# Side-chain swaps in a nanobody against HPr

The target was the bacterial phosphocarrier protein HPr: MAYSDKDISKDAVIVNELGLHARSAAKIAEVARHAKSNVWIIKGSEKVDAKSIIDMLTLGCTKGSNITIKIDCQPDIEVLDRIVRLVESGFGE

The starting binder was a nanobody (VHH): QLQLVESGGGLVQAGGSMRLSCAASRNLDFVEYGWHRQAPGKQRELVAKIQDGIPSYADSVKGRFTISRDNTKNTVYLQMNSLKVEDTAVYYCAAFSLPYMTLYWGQGTQVTVSS

In silico complex, binder last:
Amino acid sequence: MAYSDKDISKDAVIVNELGLHARSAAKIAEVARHAKSNVWIIKGSEKVDAKSIIDMLTLGCTKGSNITIKIDCQPDIEVLDRIVRLVESGFGE
Amino acid sequence: QLQLVESGGGLVQAGGSMRLSCAASRNLDFVEYGWHRQAPGKQRELVAKIQDGIPSYADSVKGRFTISRDNTKNTVYLQMNSLKVEDTAVYYCAAFSLPYMTLYWGQGTQVTVSS
Repeated sequence: MAYSDKDISKDAVIVNELGLHARSAAKIAEVARHAKSNVWIIKGSEKVDAKSIIDMLTLGCTKGSNITIKIDCQPDIEVLDRIVRLVESGFGE
Repeated sequence: QLQLVESGGGLVQAGGSMRLSCAASRNLDFVEYGWHRQAPGKQRELVAKIQDGIPSYADSVKGRFTISRDNTKNTVYLQMNSLKVEDTAVYYCAAFSLPYMTLYWGQGTQVTVSS
């Protein structure tokens, strides 16, 4: 049985005061580890590996930043949704 | 005070090999090591990482580059084989300490691949 290869993505806005910093990046990476394929965070033309704390910290996402969370395969949709929920909740901060 | 010191860069012919080293002056329980690179006029990009003991690579370097770690020496390596002109960049070692919630960068080492 062949899986769909369509990219799936959702937009979100950074709402917490500290933005995408070390703790919030660690929370995303922990969720992203459950994905079977790649998970990406995109800001403008920059695309980083959501499983990598270091890579995410290079984005410089502050409060108000628009980002896109993207998965490479549909079976990871629940991981995508969990990350979107983390961002929308301000990482519980 | 922690320092990450890269070494091993320089000039190499296309098709050649080079090994980069990154030594940390202290062990701060790093959960992730990475090599990033920045080519002229481009954004810094992740090349390779080790996270929870598992290496992974950017698509552009898979099969050519190998990241490895010697925990007893607090050193991370990047073995680069079959080098291409497009691999020309400043290569930065990075490490993230979860207990200190801190990202550390090396100063970078230039790799130049000539055709």

Residues are numbered sequentially along each chain, without an antibody numbering scheme. All structures were modeled, and every effect on binding is a computed estimate that no experiment has tested.

The site on HPr was largely helical. Ala22, Ile53, Ile54 and Leu57 formed a hydrophobic patch, bordered by Ser52 and the charged Arg33, Asp49 and Asp55. The binder covered the patch with Phe96 and neighboring CDR3 residues. Its CDR1 residue Glu32 hydrogen-bonded to target Ser52, while CDR2 Lys49 and Asp52 formed salt bridges with target Asp49 and Arg33, respectively.

Each design was made from the baseline, the best sequence up to that point, and compared with it.

## D52Q and L103F

Combining D52Q in CDR2 with L103F in CDR3 produced a large predicted loss. Binder Asp52 had paired with target Arg33, and Leu103 had rested on target Ile54 and Leu57. The variant could not be placed reliably, so neither the missing charge nor the bulkier ring could be singled out.

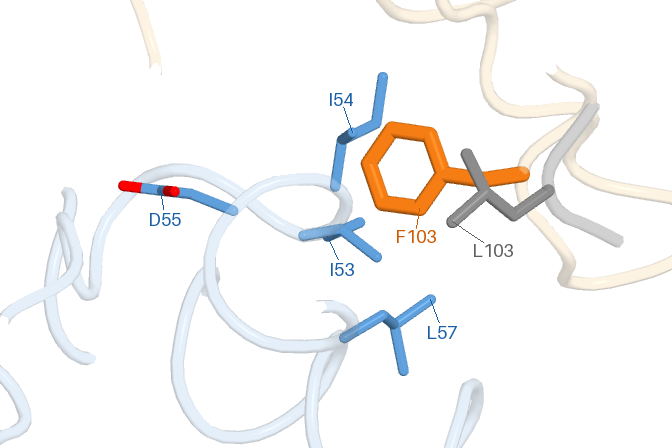
L103F is overlaid on the earlier pose near target Ile53, Ile54, Asp55 and Leu57, with the old side chain gray, the new one orange and target residues blue. Only one of the repeated predictions is pictured each time, with dashes for its possible hydrogen bonds; the text follows the consensus of the predictions, so the two can differ.

## Y33F

The CDR1 swap Y33F left the prediction about level and was not kept. Either ring only grazed target Ile54, suggesting that the tyrosine hydroxyl added little to the interface.

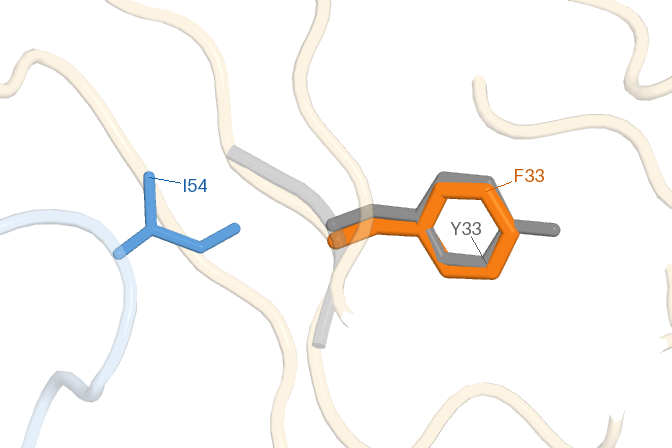
Y33F is shown beside target Ile54.

## V31T

With V31T in CDR1, the design came out far behind in the prediction. Valine had only brushed target Ile53, yet the similarly shaped, more polar threonine left no dependable pose. So slight a contact did not explain the loss.

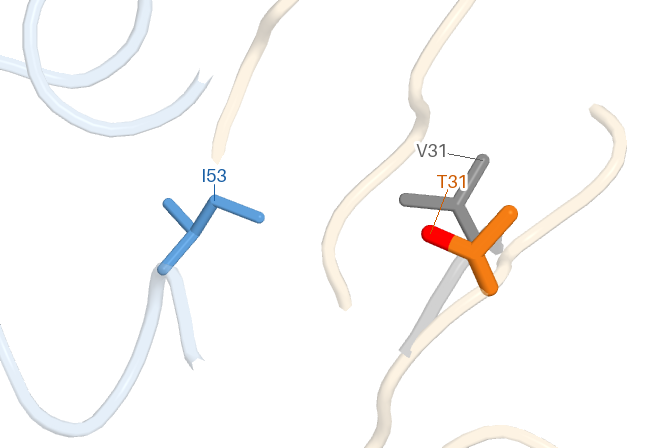
V31T is shown beside target Ile53.

## G34I and F96W

The design carrying G34I in CDR1 and F96W in CDR3 was expected to be a much weaker binder. Gly34 had just reached target Ile54, while Phe96 had spanned the hydrophobic patch. No convincing complex emerged. Both swaps added bulk, and either might have crowded the interface.

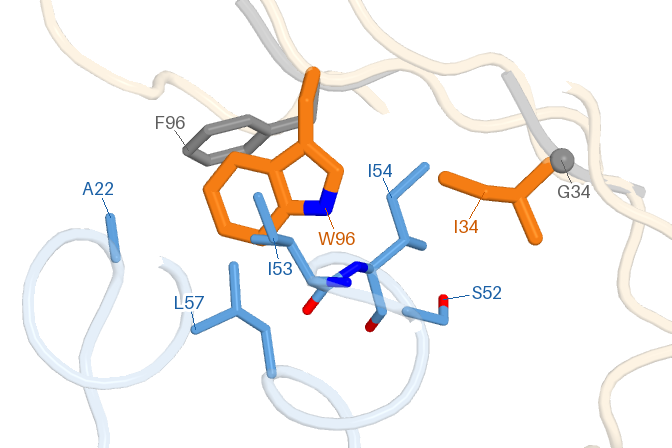
F96W and G34I are overlaid on the earlier pose near target Ala22, Ile53, Ile54 and Leu57.

## E32L

On its own, E32L in CDR1 was far inferior by the score. Binder Glu32 had hydrogen-bonded to target Ser52 and the backbone of Ile53 and Ile54. A carboxylate can accept bonds from hydroxyls and backbone amides, whereas a leucine side chain cannot, which probably explained the lack of a reliable pose.

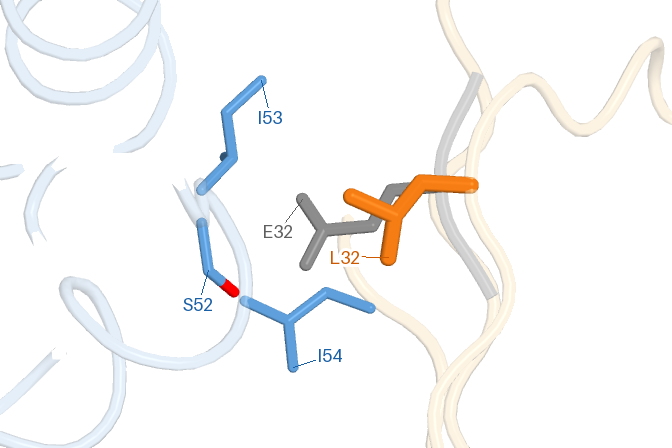
E32L is overlaid on the earlier pose beside target Ser52, Ile53 and Ile54.

## E32L and A95L

Pairing E32L with A95L in CDR3 gave a predicted loss. The binder adopted a different pose, in which Leu32 lay against target Thr58 and the glutamate's hydrogen bonds were gone. Binder Ala95 had skimmed target Ile54, but Leu95 found no lasting contact. The new arrangement apparently did not make up for the old one.

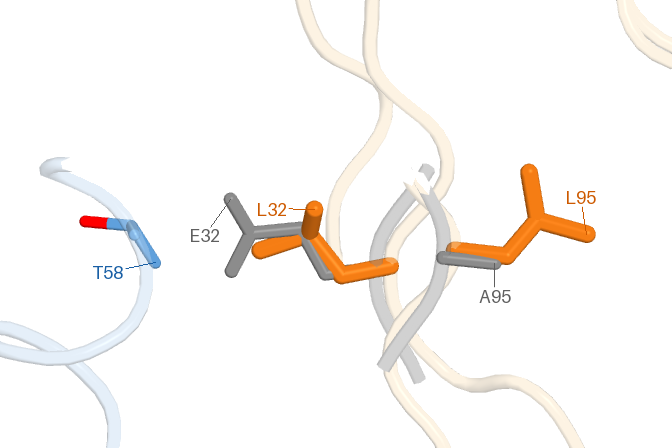
E32L and A95L are shown with target Thr58, with the old binder laid onto the new pose.

## G34I and M101Y

G34I in CDR1 together with M101Y in CDR3 fell far behind in the prediction. Binder Met101 had lain against target Ala22 and Arg23, and Gly34 had sat near target Ile54. Neither design containing G34I could be placed with confidence, hinting that position 34 had little room, although the swap was not tested alone.

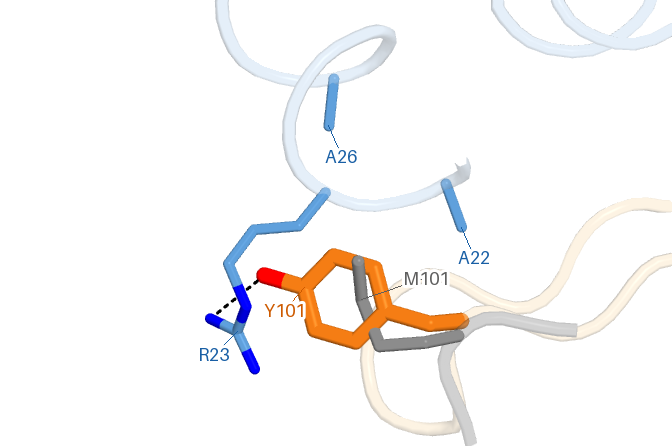
M101Y is shown with target Ala22, Arg23 and Ala26.

## Q51I

The CDR2 swap Q51I came out ahead in the prediction and became the baseline. Glutamine had hydrogen-bonded to the backbone of target Lys51, whereas isoleucine packed against target Ser52. Binder Lys49 gained a salt bridge to target Asp55, although Glu32 also came near that like charge. Framework His36, Gln43 and Leu46 lost their contacts with target Ile54, Glu46 and Asp55, respectively. The new packing and ion pair plausibly outweighed these costs.

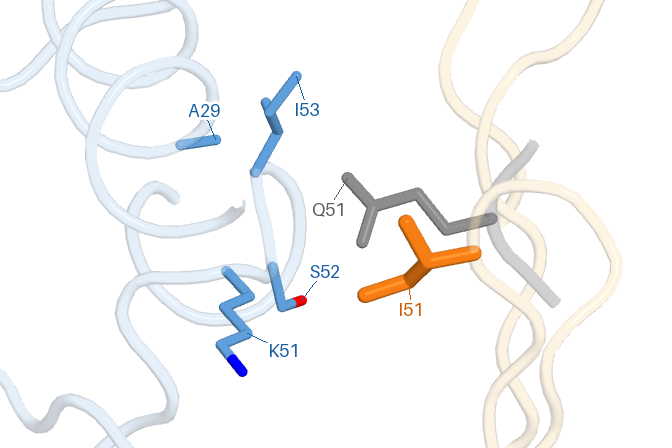
Q51I is shown with target Ala29, Lys51, Ser52 and Ile53.

## L28V, I54T and L103A

The swaps L28V in CDR1, I54T in CDR2 and L103A in CDR3 yielded a predicted gain, and all were carried forward. Binder positions 28 and 54 had no steady contact with HPr before or after. Leu103 had packed against target Ile54 and Leu57, but alanine barely reached Leu57, and framework Trp105 regained contact with target Ile54. The smaller side chain may have let the tryptophan settle closer, though no swap could be credited individually.

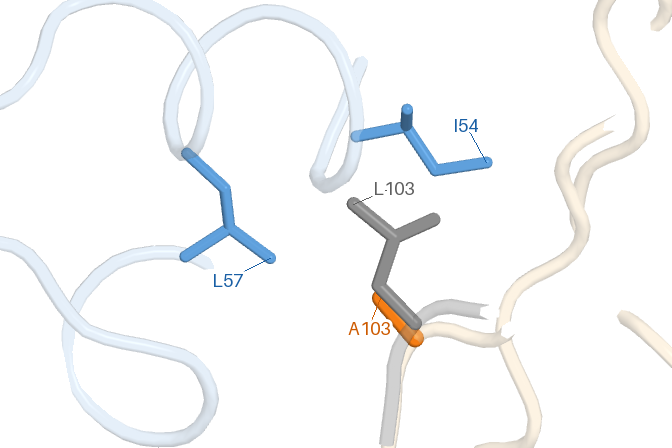
L103A is shown with target Ile54 and Leu57.

## D52R and P55L

The design with D52R and P55L, both in CDR2, was superior by the score and became the baseline. By this stage binder Asp52 only grazed target Arg33. The new arginine packed against Arg33 despite their shared charge, while binder position 55 remained off the interface. Arginines can stack their flat guanidinium groups, but these contacts did not clearly explain the gain, and Leu55 might have acted through loop shape.

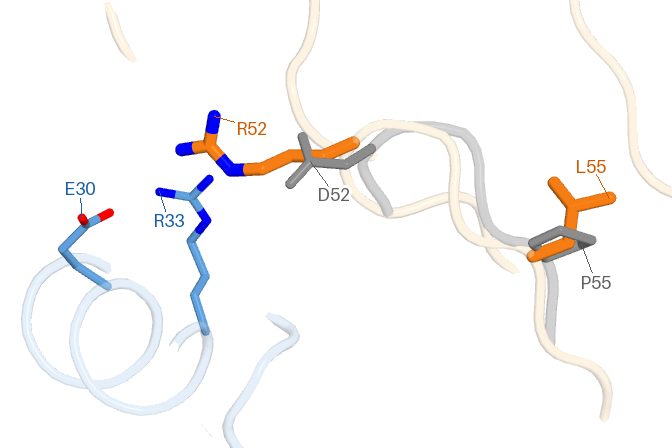
D52R and P55L are shown with target Glu30 and Arg33.

## E32V, R52H and F96S

A large predicted loss followed from E32V, R52H and F96S, one in each CDR. These swaps removed the carboxylate that bonded to target Ser52, the arginine beside target Arg33 and the ring covering the hydrophobic patch. No trustworthy pose remained. Given the E32L result, losing Glu32 might have been enough by itself.

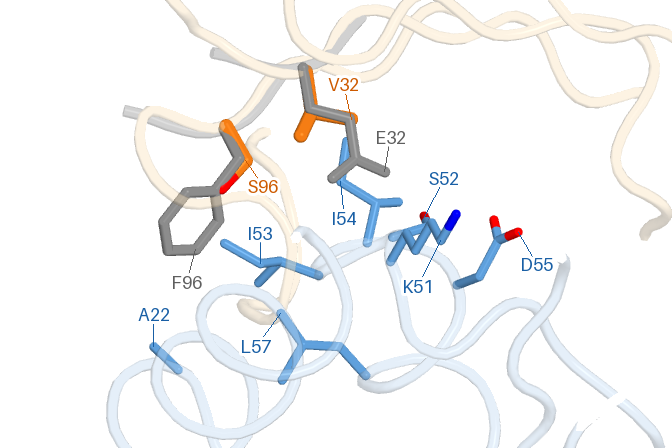
E32V and F96S are overlaid on the earlier pose near target Ala22, Ser52, Ile53, Ile54 and Leu57.

## F96I

With F96I alone in CDR3, the nanobody was expected to be a much weaker binder. Isoleucine still touched target Ile53 and Ile54 but no longer reached Ala22 or Leu57. Binder Lys49 also lost its packing against target Asp49, and a new hydrogen bond from binder Gln43 to target Glu46 did not compensate. Hydrophobicity alone seemed insufficient without the reach of the phenyl ring.

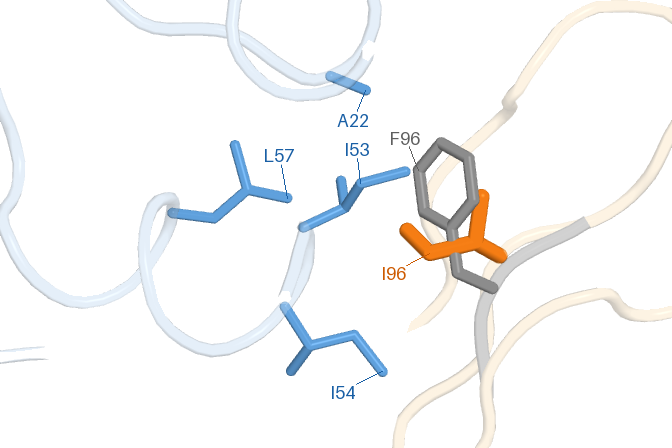
F96I is shown with target Ala22, Ile53, Ile54 and Leu57.

## E32I and A94Y

E32I in CDR1 combined with A94Y in CDR3 was far inferior by the score. Isoleucine could not reproduce the hydrogen bonds of Glu32, and tyrosine put a large ring where a methyl group had met target Ile54. Either change could have accounted for the absence of a well-defined complex.

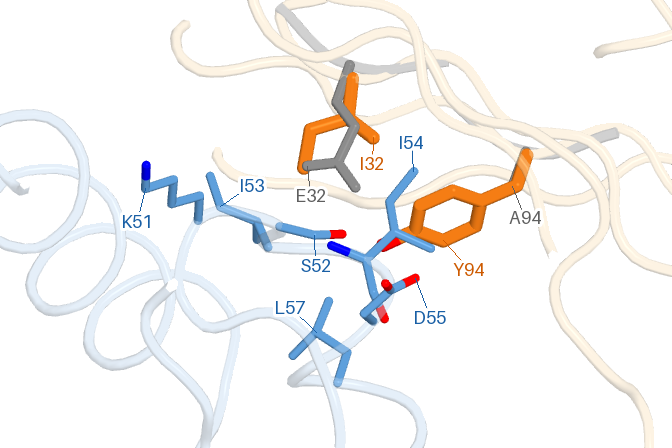
E32I and A94Y are overlaid on the earlier pose near target Ser52, Ile53, Ile54 and Leu57.

## I51R and L98F

Introducing I51R in CDR2 and L98F in CDR3 put the design far behind in the prediction. Binder position 51 exchanged its packing against target Ser52 for a positive charge near target Arg33. Binder Arg52 stopped packing against that arginine, and Lys49 lost both its packing against target Asp49 and its salt bridge to Asp55.

Binder Phe98 settled on target Ala26, which leucine had only skimmed, and framework Gln43 and Leu46 gained contacts. Disruption of CDR2 by charge repulsion was a plausible cause of the loss, but the swaps were not separated.

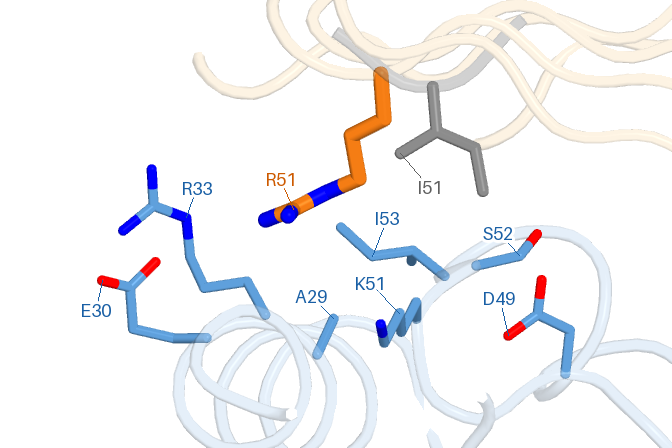
I51R is shown with target Glu30, Arg33, Asp49 and Ser52.

## R52G and P99D

R52G in CDR2 with P99D in CDR3 was about even by the score, so the baseline stood. Glycine gave up the contact with target Arg33, binder Met101 regained packing against target Ala22, and position 99 stayed clear of HPr. The arginine pairing therefore appeared dispensable.

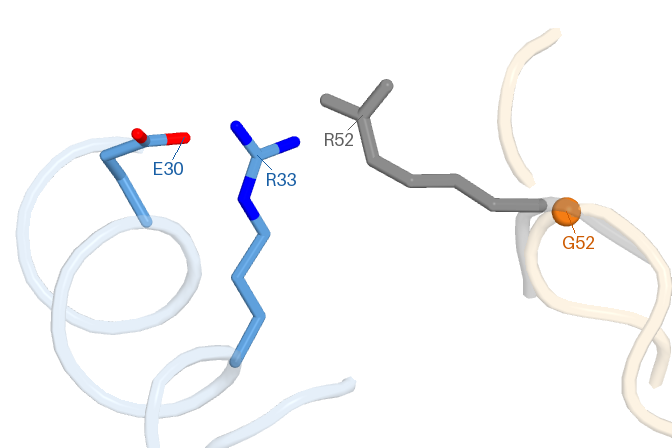
R52G is shown with target Glu30 and Arg33.

## G53D

The CDR2 swap G53D brought no clear predicted change and was set aside. Neither residue made steady contact with HPr, which probably explained why the added charge was tolerated.

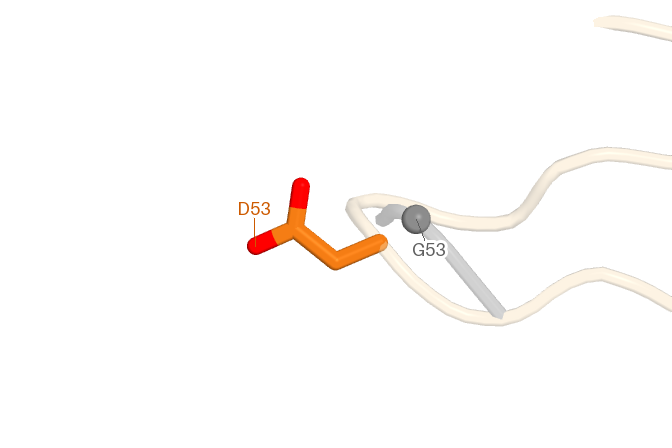
G53D is shown with no target residue close enough to draw.

## V31S, G53D and P99D

Together, V31S, G53D and P99D, one in each CDR, roughly tied with the baseline in the prediction and were not kept. None of these positions engaged HPr steadily before or after. The tolerance of binder Ser31 argued against polarity alone explaining the V31T result, although the surrounding sequence now differed.

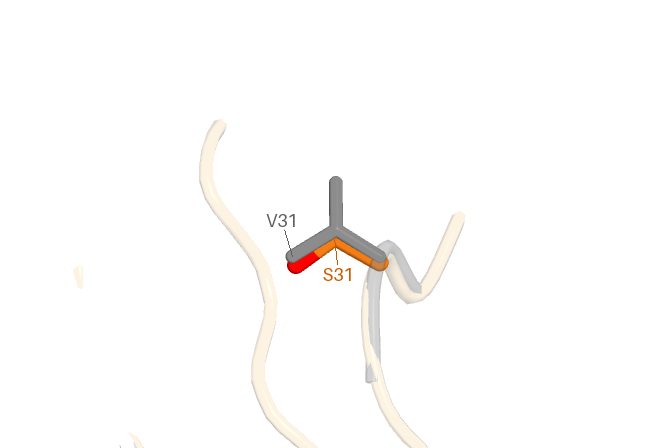
V31S is shown with no target residue close enough to draw.

## The resulting design and the preferences of HPr

The best design overall carried L28V, Q51I, D52R, I54T, P55L and L103A. It came out far ahead of the start in the prediction, with a confidently modeled interface.

Its sequence was: QLQLVESGGGLVQAGGSMRLSCAASRNVDFVEYGWHRQAPGKQRELVAKIIRGTLSYADSVKGRFTISRDNTKNTVYLQMNSLKVEDTAVYYCAAFSLPYMTAYWGQGTQVTVSS

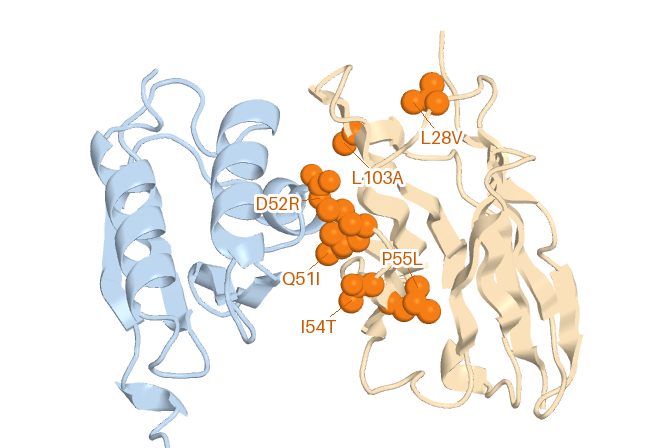
The whole final complex is shown with HPr pale blue, the binder pale orange and side chains that differ from the start as orange spheres.

The predictions favored a binder that covered the hydrophobic patch and satisfied its polar edge. Single swaps gave the clearest support to binder Phe96, whose ring spanned target Ala22, Ile53, Ile54 and Leu57, and to Glu32, whose carboxylate bonded to target Ser52 and the adjoining backbone. At binder position 51, isoleucine packed against target Ser52 was preferred to glutamine.

Around this core, binder Lys49 supplied a positive charge for target Asp49 and Asp55, the small Ala94 and aromatic Trp105 met target Ile54, and Met101 rested on target Ala26. These roles were read from contacts and were not isolated by single swaps. Alanine sufficed at binder position 103, position 52 did not appear to need a salt bridge, and positions 53 and 99 tolerated aspartate.

The predictions disfavored aliphatic replacements for Glu32, a shorter side chain at position 96 and, for unexplained reasons, threonine at position 31 in the starting binder. Added bulk at binder positions 34, 94 or 96 and arginine at position 51 also warranted caution, though that evidence came only from combined swaps.